# Side-chain replacements in a minibinder against P9215_05621

The surface covered by the binder combined a loop bearing arginine, tyrosine and aspartate with a neighbouring helix, where a leucine lay among polar and acidic residues. It belonged to the nucleotide-binding protein P9215_05621 of Prochlorococcus marinus. All structures and binding outcomes were computed, and none was measured experimentally.

Target sequence: MAESFSFDVVSDFDRQELVNTLDQVKREISQRYDLKGTETSVDLDKENIFIITNSELTLNSVNDIIRQKAIKRNLSLKIFDYGEIEMVSGNRVKQTILLKQGIKQDIAKKISKNIRDQIKKINVSINGDTLRVASKSKNDLQFAIKLVSELEESLNIPLKANNFR

Starting 84-residue minibinder: GLIRYVYHMKYGYQGIREDAEAARRKFKLLRREVFRLRDNRVARRIVPLLDEILRALGSGLSNDETRRRAKSAYRRAKRLVEND

Binder helix 1 laid Arg4, Tyr7, His8 and Tyr11 against the target's Arg32–Asp34 loop. Binder Tyr5 and His8, together with Leu29, Leu30 and Glu33 of helix 2, surrounded target Leu57. Salt bridges joined binder Lys26 to target Asp64 and binder Arg32 to target Glu56. Each step modified the best design so far, called the reference, and was compared with it.

## Step 1. Tyr7Asn/Asp39Arg/Lys71Glu

Tyr7Asn/Asp39Arg/Lys71Glu was expected to weaken the complex greatly. Binder Tyr7 had rested against target Tyr33 and Asp34, whereas Asp39 in a binder loop and Lys71 in helix 4 had no lasting target contact. The variant could not be placed reliably, so the responsible replacement was unclear. The reference was kept.

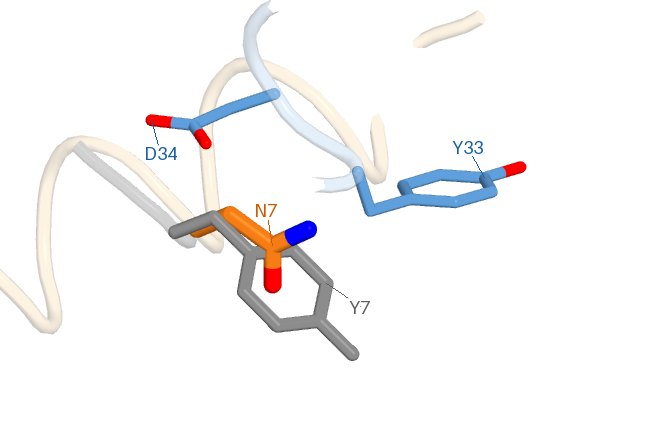
Tyr7Asn beside target Tyr33 and Asp34, with the old side chain gray, the new one orange and target residues blue. Throughout, dashed lines are the polar contacts of just the one model drawn; the text goes by what most predictions agree on, which may be fewer bonds.

## Step 2. Tyr7Gly/Leu29Ile/Leu30Met

Under Tyr7Gly/Leu29Ile/Leu30Met, the interface was predicted to become weaker, and the set was dropped. Both binder leucines had touched target Leu57, with Leu29 also reaching target Glu56 and Asn60. No dependable binding geometry emerged. Glycine removes the side chain and tends to loosen helices, which may have unsettled helix 1.

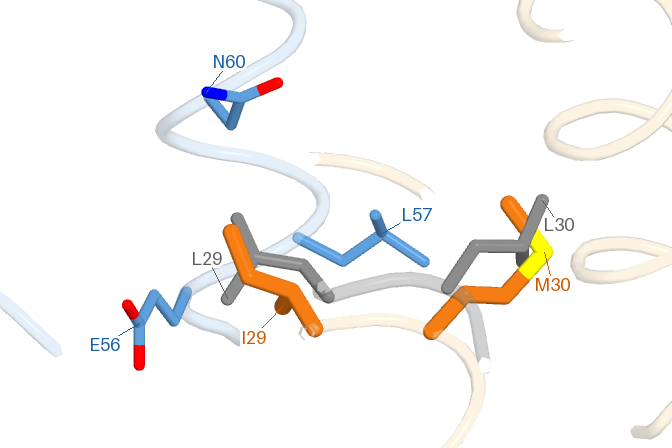
Leu29Ile and Leu30Met with target Glu56, Leu57 and Asn60.

## Step 3. Tyr7Asp/His8Gln/Lys26Tyr

The binder with Tyr7Asp/His8Gln/Lys26Tyr was predicted to bind about as avidly as the reference, and was not adopted. Binder Asp7 touched only target Tyr33. Binder His8 had hydrogen-bonded to target Asp34 and Ser61, whereas Gln8 bonded to the Asp34 backbone. In helix 2, Tyr26 traded the lysine's links to target Asn60, Ser61 and Asp64 for a hydrogen bond to Asp34 and contact with Leu57. Gains and losses may have cancelled.

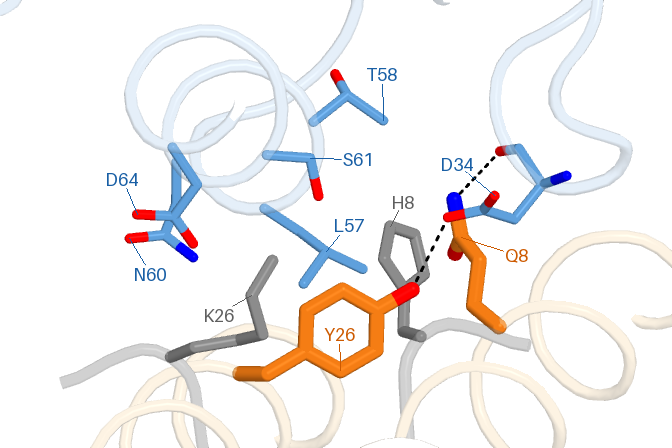
Lys26Tyr and His8Gln with target Asp34, Leu57, Thr58, Asn60, Ser61 and Asp64.

## Step 4. Tyr7Asp/Leu29Ile/Leu30Met

The prediction was that Tyr7Asp/Leu29Ile/Leu30Met strengthened binding, and this variant became the reference. The replaced positions kept their partners. Binder Lys10 now met target Tyr33, and binder Tyr11 hydrogen-bonded to target Arg32 and, through its own backbone, to Tyr33. Losses included the binder's His8 hydrogen bond to target Asp34 and its Lys26 salt bridge to target Asp64.

Only position 7 differed from step 2, so aspartate was favored over glycine, perhaps because it preserved a side chain against the loop. Its merit relative to tyrosine was not isolated.

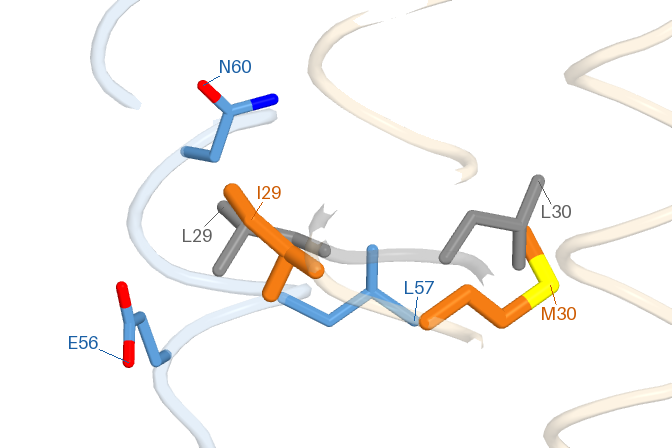
Leu29Ile and Leu30Met with target Glu56, Leu57 and Asn60.

## Step 5. Val47Ile/Ala73Pro/Lys78Leu

Once the binder acquired Val47Ile/Ala73Pro/Lys78Leu, the complex was modelled as more stable, and the set was carried forward. These positions in helices 3 and 4 made no persistent target contact before or after. Binder Arg4 gained a hydrogen bond to target Ser55, while binder Glu33 lost contacts with target Glu56 and Leu57. These shifts did not clearly explain the gain, especially as proline usually disrupts helices.

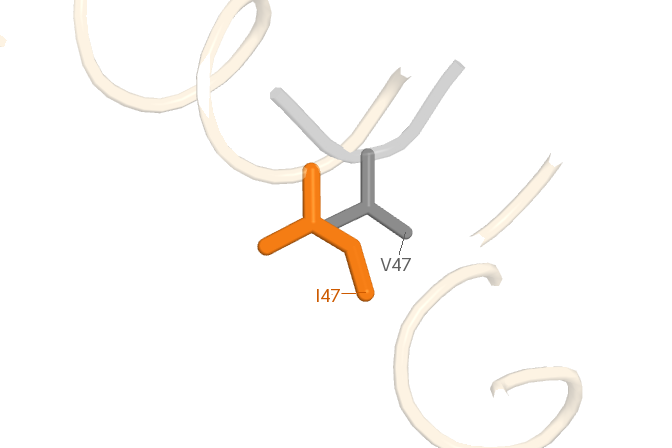
Val47Ile, with no target residue near enough to draw.

## Step 6. Asn40Ser/Leu57Ile/Ser62Asp

After Asn40Ser/Leu57Ile/Ser62Asp, the binder showed roughly the same predicted affinity as the reference, which was retained. Consistent with this, loop positions 40 and 62 and the binder's own residue 57, in helix 3, had no regular target partner in either design.

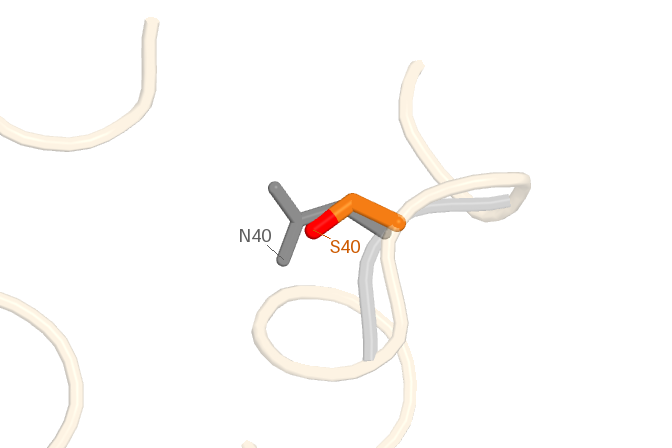
Asn40Ser, with no target residue near enough to draw.

## Step 7. Gly15Glu/Asp39Arg/Val42Ala

Gly15Glu/Asp39Arg/Val42Ala was expected to strengthen the complex, and gave the new reference. The contacts did not account for this: binder Glu15 approached the like-charged target Asp64, binder Lys26 lost a salt bridge it had formed with target Asp34, and binder positions 39 and 42 remained outside the interface. Replacing glycine might have steadied helix 1, but this was not tested alone.

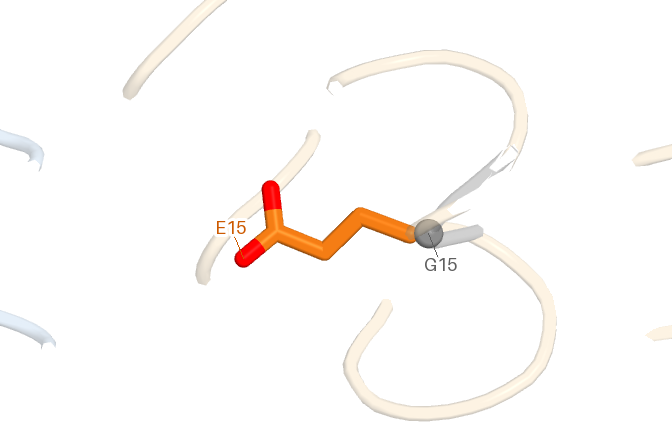
Gly15Glu, with no target residue near enough to draw.

## Step 8. Asp7Phe/Gln14Val/Ala22Lys

Under Asp7Phe/Gln14Val/Ala22Lys, the interface was predicted to become far weaker, and the set was discarded. Binder Asp7 had lain against target Tyr33 and Asp34, binder Gln14 had hydrogen-bonded to Tyr33, and Ala22 in helix 2 had grazed target Asp64. The variant had no reliable placement. Valine's side chain cannot supply the glutamine's hydrogen bond, a plausible cost, though either accompanying replacement could have contributed.

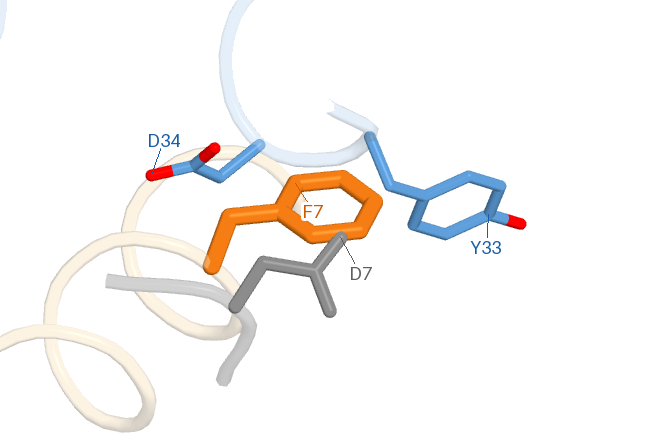
Asp7Phe with target Tyr33 and Asp34.

## Step 9. Ile3Arg/Val6Leu/Asp7His

The binder with Ile3Arg/Val6Leu/Asp7His was expected to bind about as avidly as the reference, which stayed in place. Binder His7 met target Tyr33 and Asp34 as aspartate had, suggesting that negative charge was not essential there. Helix 1 positions 3 and 6 did not engage the target in either form.

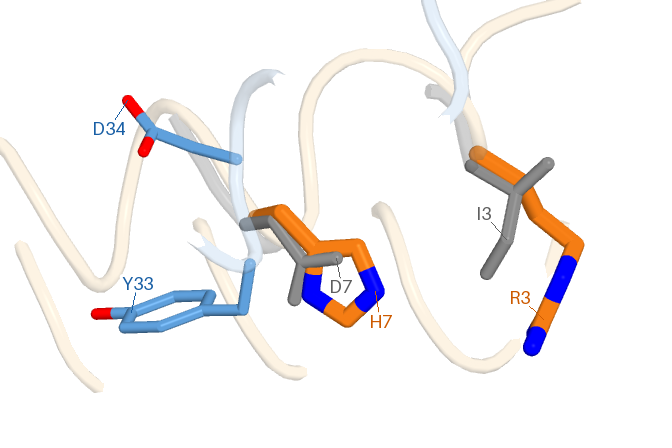
Asp7His and Ile3Arg with target Tyr33 and Asp34.

## Step 10. Ile29Leu/Met30Ile/Arg75Glu

The prediction was that Ile29Leu/Met30Ile/Arg75Glu left binding essentially unchanged, so the reference stood. Binder position 29 lost contact with target Glu56, but positions 29 and 30 both still covered target Leu57, which apparently accepted several aliphatic shapes. Position 75 in helix 4 remained outside the interface.

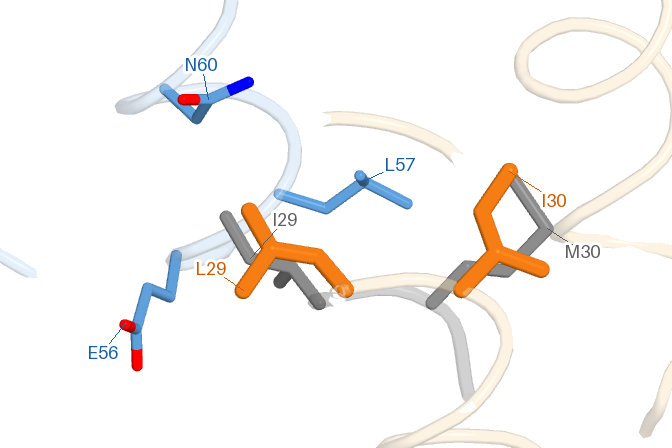
Ile29Leu and Met30Ile with target Glu56, Leu57 and Asn60.

## Step 11. Asp7His/Leu37Glu/Arg45Glu

With Asp7His/Leu37Glu/Arg45Glu in the binder, the complex was modelled as slightly less stable, and the set was not kept. Binder His7 retained the loop contacts, but binder His8 and Lys10 no longer lay against target Asp34 and Tyr33, respectively. Positions 37 and 45, in helices 2 and 3, had no lasting target contact. Since His7 was tolerated in step 9, the glutamates may have carried a small indirect cost.

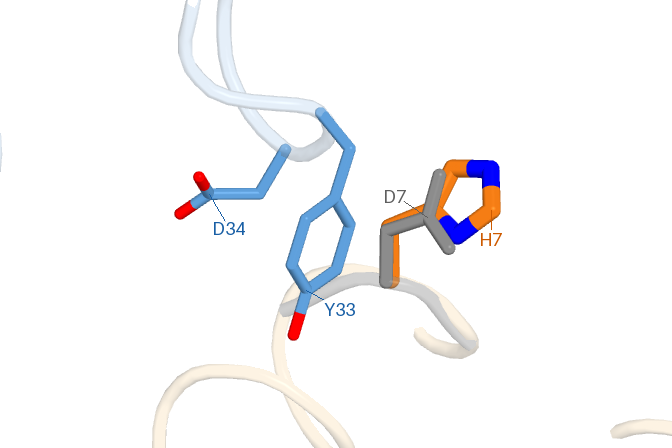
Asp7His with target Tyr33 and Asp34.

## Step 12. Asp7Asn/Lys10Arg/Leu50Ile

After Asp7Asn/Lys10Arg/Leu50Ile, predicted affinity was about level with the reference, which was kept. Binder Asn7 added a hydrogen bond to the target Tyr33 backbone, perhaps offset by Arg10 only brushing that residue. Position 50 in helix 3 had no target partner. With Asn7 and Arg39 both now tolerated, Lys71Glu became a suspect for step 1, although the surrounding sequences differed.

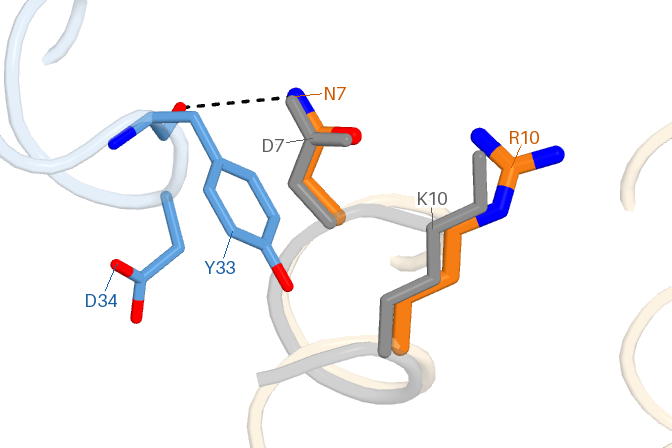
Asp7Asn and Lys10Arg with target Tyr33 and Asp34.

## Step 13. Tyr5Val/Asp7Val/Tyr11His

Tyr5Val/Asp7Val/Tyr11His was expected to weaken the complex greatly, and was dropped. Binder Val5 no longer reached target Leu57, while Val7 kept its loop contacts. Binder His11 preserved the tyrosine's hydrogen bonds, but it and Lys10 ceased to pack against target Tyr33. A new hydrogen bond from binder His8 to target Thr58 apparently did not compensate. Reduced aromatic coverage and valine's low helix preference were both plausible causes.

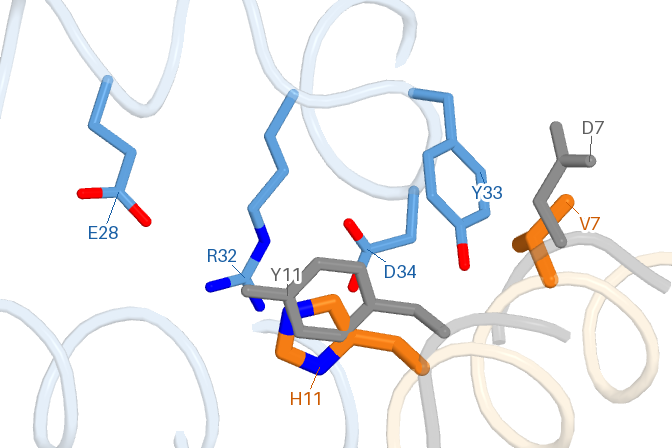
Tyr11His and Asp7Val with target Glu28, Arg32, Tyr33 and Asp34.

## Step 14. Asp7Lys/Ala22Arg/Met30Phe

Under Asp7Lys/Ala22Arg/Met30Phe, the interface was predicted to become far weaker, leaving the reference unchanged. The original residues had met the target's loop, Asp64 (marginally) and Leu57, respectively. No trustworthy arrangement was obtained, so repulsion from target Arg32 and crowding by the larger side chains remained conjectures. As in step 8, a long basic residue had replaced binder Ala22.

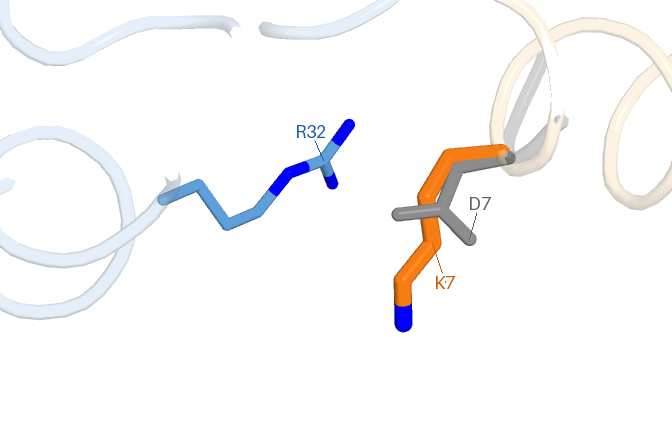
Asp7Lys with target Arg32, the old binder overlaid on the new pose.

## The resulting design

The best design came from step 7 and combined the replacements of steps 4, 5 and 7. It was predicted to bind far better than the starting design, through a confidently modelled interface.

Final sequence: GLIRYVDHMKYGYQEIREDAEAARRKFKIMRREVFRLRRNRAARRIIPLLDEILRALGSGLSNDETRRRAKSPYRRALRLVEND

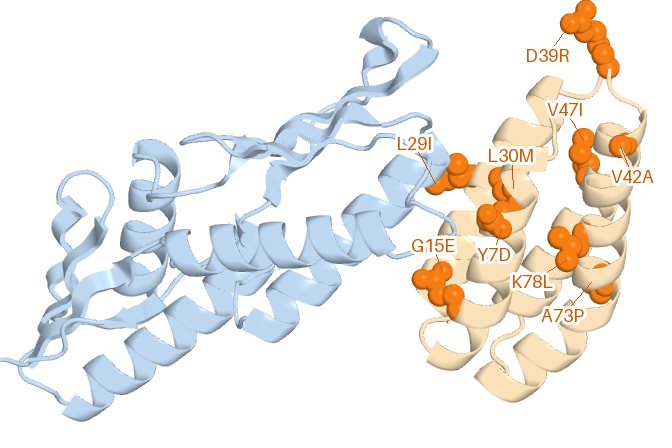
The whole final complex, with the target pale blue, the binder pale orange and side chains differing from the start as orange spheres.

## What the target wanted from a binder

At the target's Arg32–Asp34 loop, the predictions favored binder Tyr11 for packing and hydrogen bonding, supported by His8, Lys10 and Gln14. A polar Asp, Asn or His suited position 7. Around target Leu57, they favored binder Tyr5 and aliphatic side chains at 29 and 30. At the rim, binder Arg25 and Arg32 paired with target Asp64 and Glu56, and binder Lys26 hydrogen-bonded to target Ser61.

The predictions argued most directly against glycine at binder position 7. Less certainly, because the replacements came in groups, they disfavored long basic residues at 22, phenylalanine at 30, Phe, Val or Lys at 7, and the loss of Tyr5, Tyr11 or Gln14.